The target is the anaerobic benzoate catabolism transcriptional regulator from Microbacterium.

Target sequence: MVDTERSSALAHVIKTFRTEHVKMSRKELAKRSGVNESTIQKIEDGRSPNPGIFTIAAIAVELGLDVTDLLRRRTGPLRPQSLPRPAAPKSADDS

Starting minibinder: GIAELRALLKGAHSLEEKALLYIRLLSLAIRNDDEVNLPPIIDEMREFIKEVRDEEGPEHADILKRVLKRLEERAKAKKAKKAAKKAKAKKKS

This is the structural model for those sequences.
Amino acid sequence: MVDTERSSALAHVIKTFRTEHVKMSRKELAKRSGVNESTIQKIEDGRSPNPGIFTIAAIAVELGLDVTDLLRRRTGPLRPQSLPRPAAPKSADDS
Amino acid sequence: GIAELRALLKGAHSLEEKALLYIRLLSLAIRNDDEVNLPPIIDEMREFIKEVRDEEGPEHADILKRVLKRLEERAKAKKAKKAAKKAKAKKKS
């Protein structure tokens, strides 16, 4: 039985928000955040399961994610929670 | 809460631990609308950012500066939303 819950929570959230919510390439995120594209790729692939606080903060700011929520999702014997909510609700359209 | 995080901050020995604790302090003060604790925490984080710049260089300091700016914007937005609700209630009810 494969336990993918630890590192995939962070990786999944970052990749999902980058590709589905913000719709930004890795190259563009790297440019905006100042984090090397290869570092972002490693995080998203689960190959960097415990990135430093500065790296997480840089990515979170550009993706509109809560830095504290991402930090809780770093590697360790943690069970994944539901996806964190964006800083602003997705369905907050004006009507 | 705030007092516990400040005690942890006093015992922290790495810049990464301090950065985490300042972000948690700010987030908590904003969530609680703690107008007494929020300004001194902001001032302390600004001084901490200078320390990071001196010890590790501008890259990490600039990251924390962006984080602080984003959290300040969140606090201002939350305060404005609260003030608008208060003004509406006062006028209507």
């Amino acid at each position: 039985m494969v336990d993918t819950e630890r590192s995939s929570a962070l990786a999944h959230v970052i990749k999902t928000f980058r590709t589905e919510h913000v719709k930004m390439s890795r190259k563009e995120l790297a440019k905006r955040s100042g984090v090397n594209e290869s570092t972002i790729q490693k995080i998203e692939d689960g190959r960097s399961p415990n990135p430093g606080i500065f790296t997480i903060a840089a990515i979170a700011v550009e993706l509109g994610l809560d830095v504290t929520d991402l930090l809780r999702r770093r590697t360790g014997p943690l069970r994944p929670q539901s996806l964190p909510r964006p800083a602003a609700p997705k369905s907050a359209d004006d009507s | 809460g705030i007092a516990e995080l400040r005690a942890l901050l006093k015992g922290a020995h790495s810049l990464e631990e301090k950065a985490l604790l300042y972000i948690r302090l700010l987030s908590l003060a904003i969530r609680n609308d703690d107008e007494v604790n929020l300004p001194p925490i902001i001032d302390e984080m600004r001084e901490f950012i200078k320390e990071v710049r001196d010890e590790e260089g501008p890259e990490h300091a600039d990251i924390l500066k962006r984080v602080l700016k984003r959290l300040e914007e969140r606090a201002k937005a939350k305060k404005a939303k609260k003030a608008a609700k208060k003004a509406k209630a006062k006028k209507k009810s």

All structures and binding changes described here are computed predictions, not measurements.

In the first step, binder changes V52→K/R66→Q leave predicted binding comparable to the baseline, the best design so far. The pose shifts, and K52 in helix 3 reaches target F54. In helix 4, Q66 gives up arginine's packing on target V61 and only grazes R32 and E62. The gains and losses may cancel, and neither change is kept.

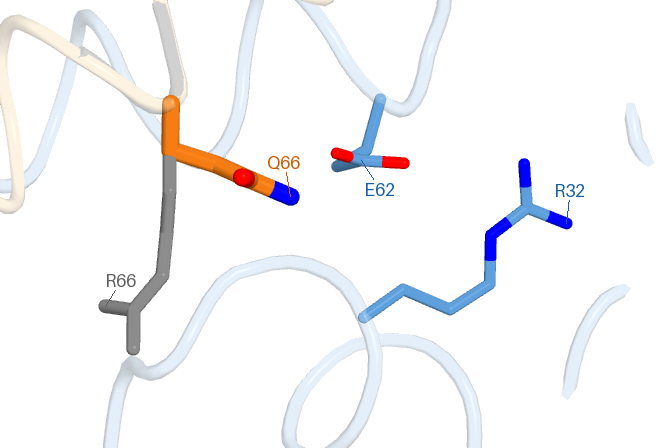
R66→Q near target R32 and E62, with the old binder overlaid on the new pose, the old side chain gray, the new one orange and target residues blue. These views use one predicted model apiece and draw its polar contacts as dashes; the text counts only contacts that most of the models share.

In the modeled complex, the E56→N/R70→T variant binds more favorably than the baseline. Binder position 56 only brushes target F54 in either form. R70 hydrogen-bonded to the backbone of target V61, whereas T70 keeps the packing on V61 and both packs against and hydrogen-bonds to target E62. A short hydroxyl-bearing side chain plausibly suits this spot, though neither change is tested alone. Both carry forward.

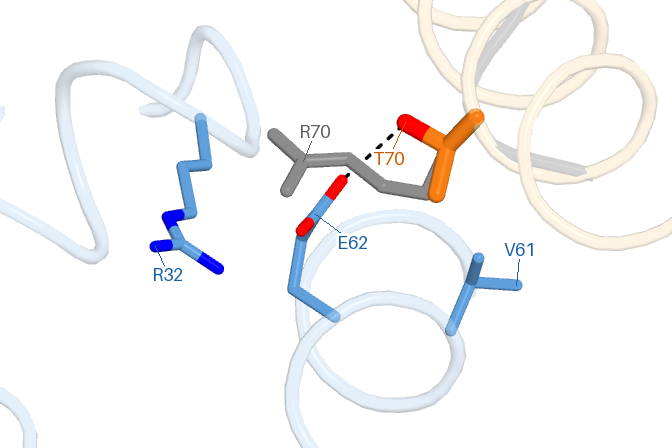
R70→T with target R32, V61 and E62, the old binder overlaid on the new pose.

Introduced next, H60→N/I63→K produces a predicted gain in binding. Binder N60 rests on target F54 as histidine did. I63 packed only on F54, but K63 also reaches target V35 and A58 and hydrogen-bonds to T55. Lysine may help by laying its hydrocarbon stem across this nonpolar patch while its amine finds a polar partner. The pair joins the baseline.

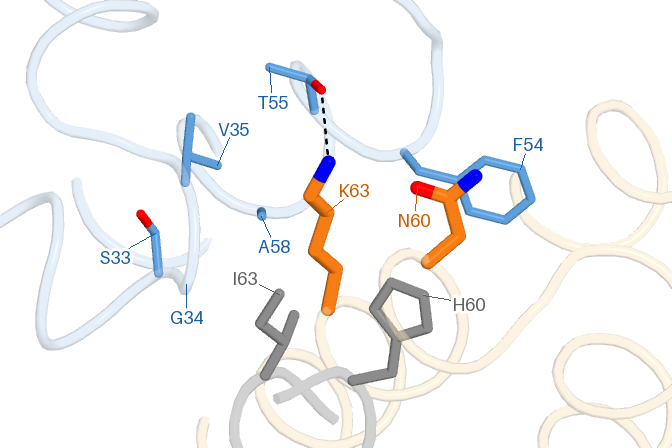
I63→K and H60→N with target S33, G34, V35, F54, T55 and A58.

The model suggests that D62→K/K63→L tightens binding. Binder L63 forfeits the bond to target T55 but covers G34 as well as V35, F54 and A58. Position 62 makes no steady contact before or after, so the broader nonpolar packing is one possible explanation, although the charge reversal could also contribute. Both changes are retained.

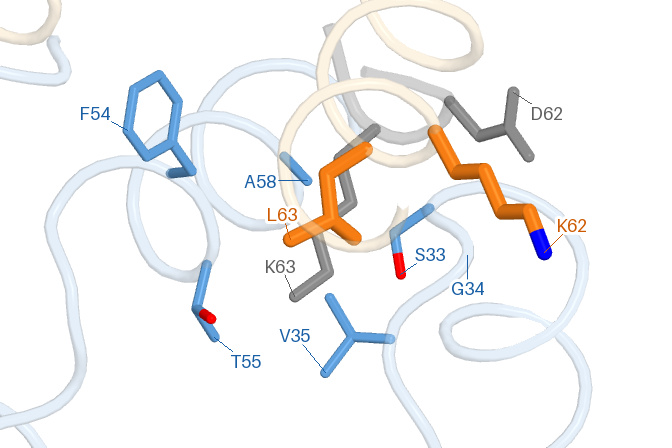
K63→L and D62→K with target S33, G34, V35, F54, T55 and A58.

I23→L/V67→A appears inconsequential for predicted binding. Binder position 23, in helix 2, stays at the fringe of target A57 and V61. The smaller binder A67 loses target A58 but still packs on V61, which may be enough. The baseline is unchanged.

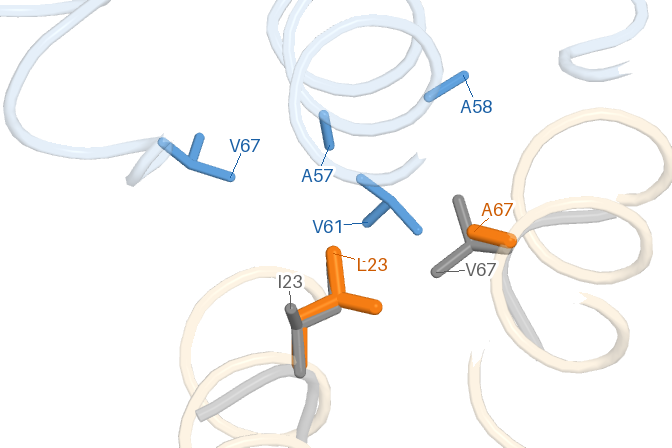
Binder V67→A and I23→L with target A57, A58, V61 and V67.

Under E16→L/R74→Y, the interface is expected to become much weaker. Binder L16 packs on target I53 and F54 just as glutamate did. Y74 preserves arginine's hydrogen bond to the target V61 backbone and adds packing on L83 and P86 in the target's tail. These contacts do not explain the loss, and the pair is discarded.

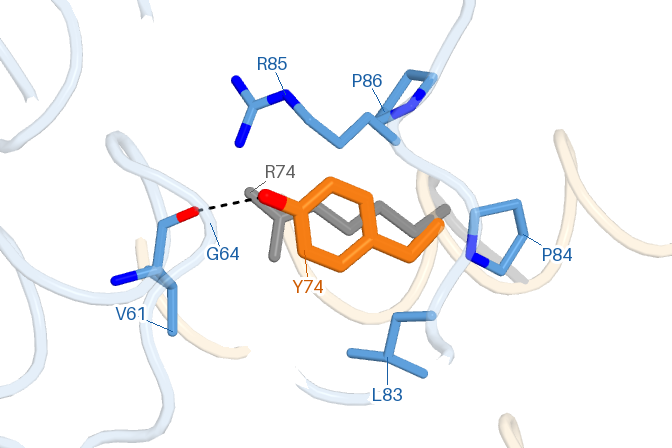
R74→Y with target V61, G64 and L83 through P86, the old binder overlaid on the new pose.

With L63→I/R66→Y, computed target engagement is sharply reduced. The pose shifts, and binder I63 holds only target A58, releasing G34, V35 and F54. Y66 packs on target V61, abandoning arginine's contact with S33 and its hydrogen bonds to the K31 and R32 backbone. Either loss could be responsible, and neither change is kept.

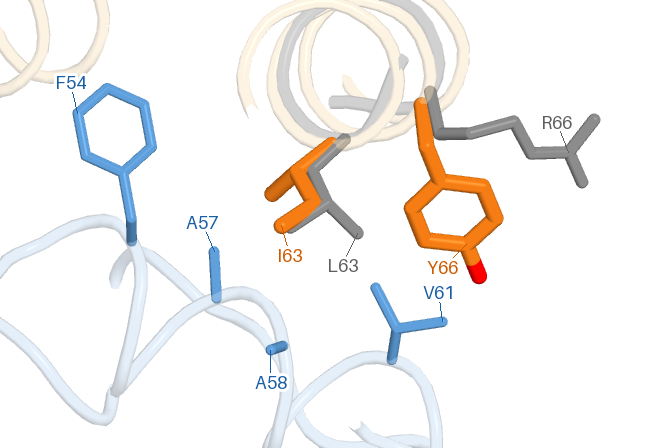
L63→I and R66→Y with target F54, A57, A58 and V61, the old binder overlaid on the new pose.

In simulation, the L63→V variant binds far less favorably than the baseline. Binder V63 touches only target F54, losing G34, V35 and A58. This single change isolates the position and suggests that a side chain branching next to the backbone lacks the reach to span the patch, as isoleucine's limited contacts also imply. Leucine stays.

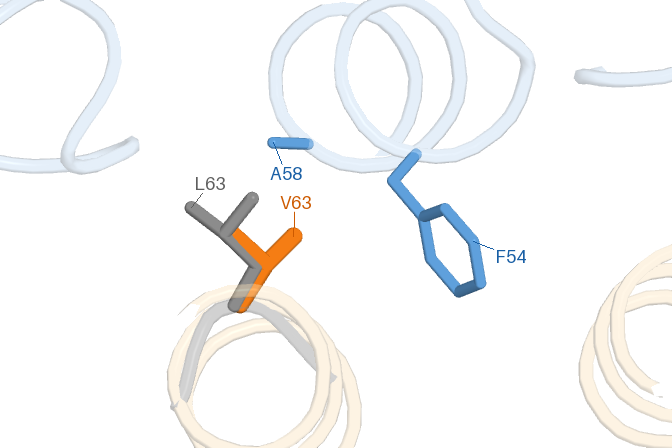
L63→V with target F54 and A58, the old binder overlaid on the new pose.

R24→H produces no net change in predicted binding. Binder R24, in helix 2, has no steady target contact, and histidine merely skims target D66 and T68. The position seems peripheral, and arginine remains.

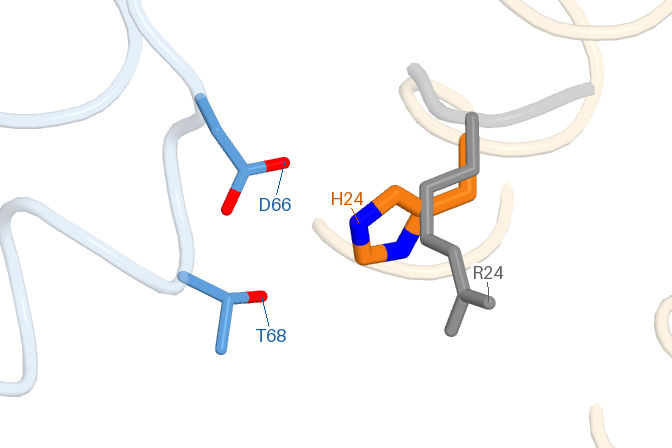
R24→H with target D66 and T68.

The model suggests that E16→L/N60→I greatly loosens binding. In the baseline, binder E16 packs on target I53 and F54, and N60 on F54. The variant has no reliable pose, so its contacts cannot be read. E16→L has now featured in separate steps with large losses, which casts suspicion on it without isolating it. The pair is dropped.

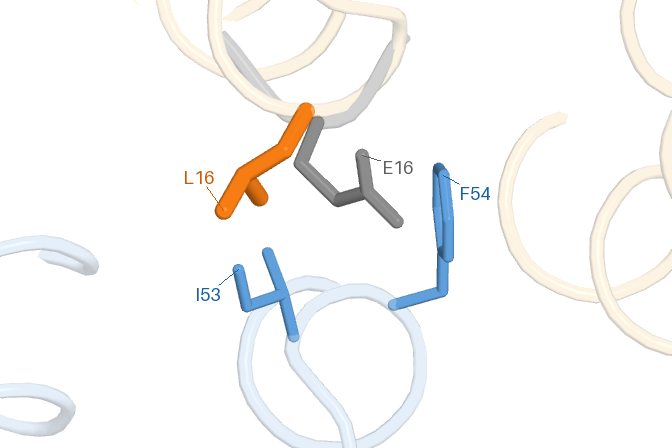
E16→L with target I53 and F54, the variant overlaid on the baseline pose.

R66→A appears beneficial to predicted binding. Binder A66 still packs on target S33 but cannot make arginine's hydrogen bonds to the K31 and R32 backbone. Elsewhere, binder E73 forms a salt bridge with target R32, and binder R74 hydrogen-bonds to the target E62 backbone. Removing a long, positive side chain may free R32 to pair with E73. Alanine enters the baseline.

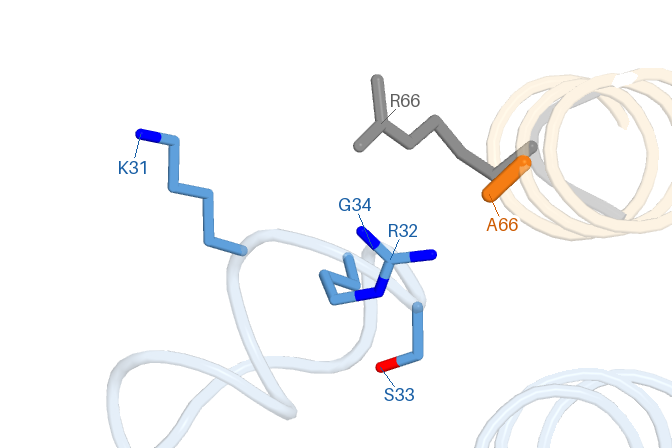
R66→A with target K31, R32, S33 and G34.

Under L20→A/K62→Q, the interface is predicted to become much weaker. Binder L20, in helix 2, packs on target I53, V67 and L71, and alanine reaches none of them. Q62 loses lysine's faint contact with target G34, and the salt bridge from binder E73 to target R32 disappears. Uncovering the hydrophobic patch is the likeliest cause, and both changes are rejected.

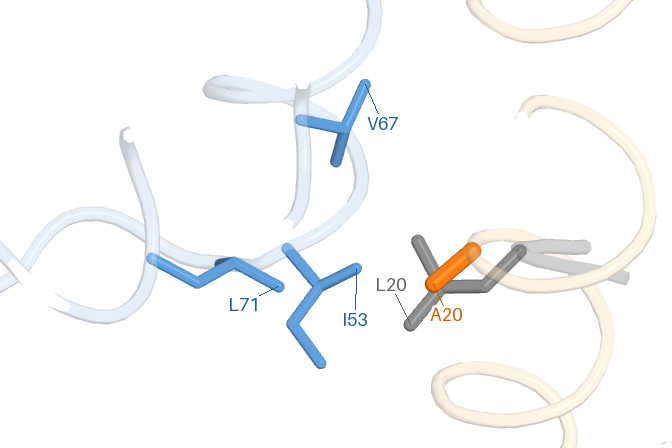
L20→A with target I53, V67 and L71.

With N60→E/T70→Q, modeled engagement is reduced relative to the baseline. Binder E60 still packs on target F54, but Q70 keeps only V61, losing both the packing and the hydrogen bond to target E62. The salt bridge to target R32 and binder R74's bond to the E62 backbone also go. Glutamine may be too long for threonine's site, though the new charge at 60 could share the blame. The baseline stands.

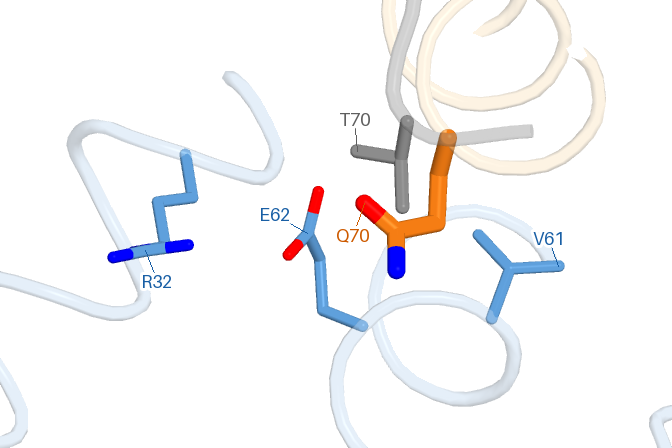
T70→Q with target R32, V61 and E62.

In simulation, the R24→H/T70→L variant binds far less favorably and settles into no dependable pose. Since R24→H alone was neutral on an earlier baseline, binder position 70 is the more probable cause. Leucine is bulkier than threonine and has no hydroxyl to offer target E62. Neither change carries forward.

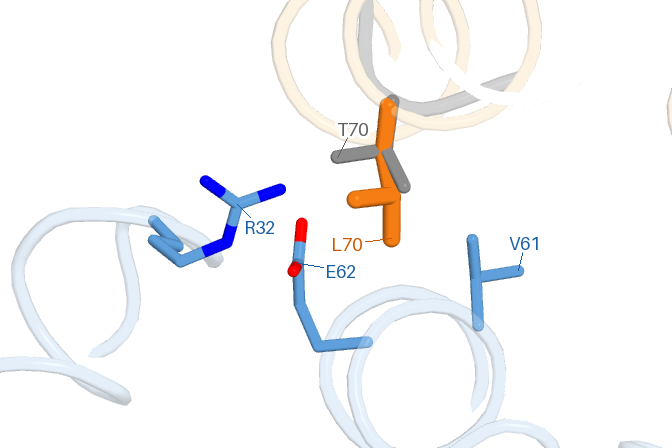
T70→L with target R32, V61 and E62, the variant overlaid on the baseline pose.

E16→W/L64→F produces a predicted loss in binding. Binder W16 keeps target I53 but leaves F54, while F64 packs on F54 as leucine did. Binder L20 also loses I53, although binder V52 gains F54. The larger rings may disturb the fit around these target residues, and the pair is set aside.

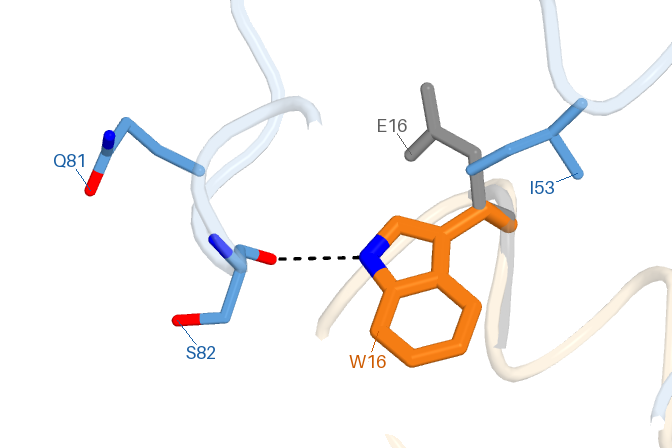
E16→W with target I53, Q81 and S82, the old binder overlaid on the new pose.

The modeled complex suggests that L15→N/L63→K tightens binding. Binder position 15 only grazes target F54 in either form. K63 restores the hydrogen bond to target T55 while packing on V35, F54 and A58. Binder K62 takes over target G34, and binder V52 and N56 close on F54, though binder R74 loses its bond to the target E62 backbone. Both directions of the lysine–leucine exchange have now accompanied predicted gains, so the preference may depend on context or on the partner changes. The pair is kept.

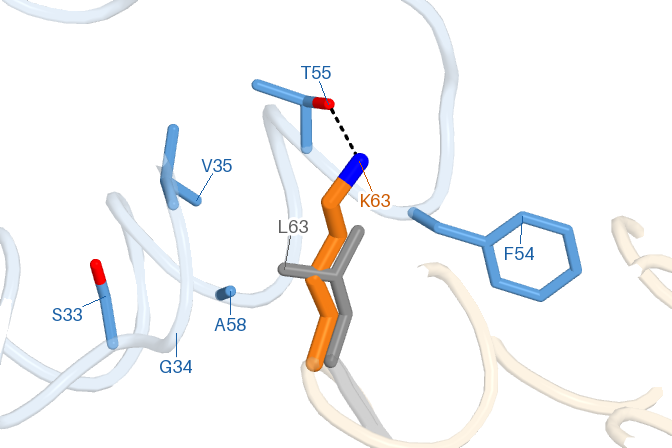
L63→K with target S33, G34, V35, F54, T55 and A58.

R24→V/T70→Q appears strongly detrimental to predicted binding. No trustworthy pose emerges, so the new contacts are unknown. Binder R24 had no steady target contact, whereas T70 engaged target V61 and E62. The result fits the earlier losses on replacing threonine, although an effect of V24 cannot be excluded. The baseline is retained.

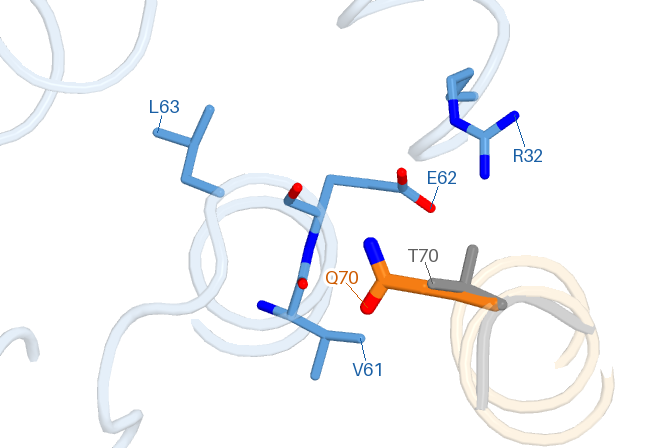
T70→Q with target R32, V61, E62 and L63, the variant overlaid on the baseline pose.

The best design carries L15→N/E56→N/H60→N/D62→K/I63→K/R66→A/R70→T relative to the start. It is predicted to bind far better, with a confidently modeled interface.

Final sequence: GIAELRALLKGAHSNEEKALLYIRLLSLAIRNDDEVNLPPIIDEMREFIKEVRDENGPENAKKLKAVLKTLEERAKAKKAKKAAKKAKAKKKS

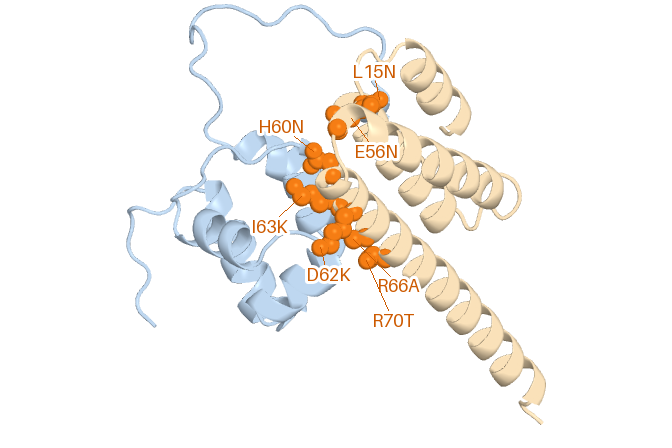
The final complex, with the target pale blue, the binder pale orange and side chains that differ from the start as orange spheres.

The predictions favor a binder that covers the target's nonpolar surface and makes polar contacts at its edges. Target F54 is central, surrounded by binder E16, A19, V52, N56, N60, K63 and L64. Binder position 63 does best with lysine or leucine, which span target V35, F54 and A58. Position 20 appears to need a substantial hydrophobic side chain such as leucine for target I53, V67 and L71, while binder V67 and L71 cover target V61. Threonine is favored at 70, hydrogen-bonding to target E62, and alanine at 66, with binder E73 pairing with target R32 and binder R74 bonding to the V61 backbone.

The predictions argue against valine, and probably isoleucine, at binder position 63. Less certainly, because these changes come only in pairs, they also disfavor alanine at 20, glutamine or leucine at 70, and leucine or tryptophan in place of E16.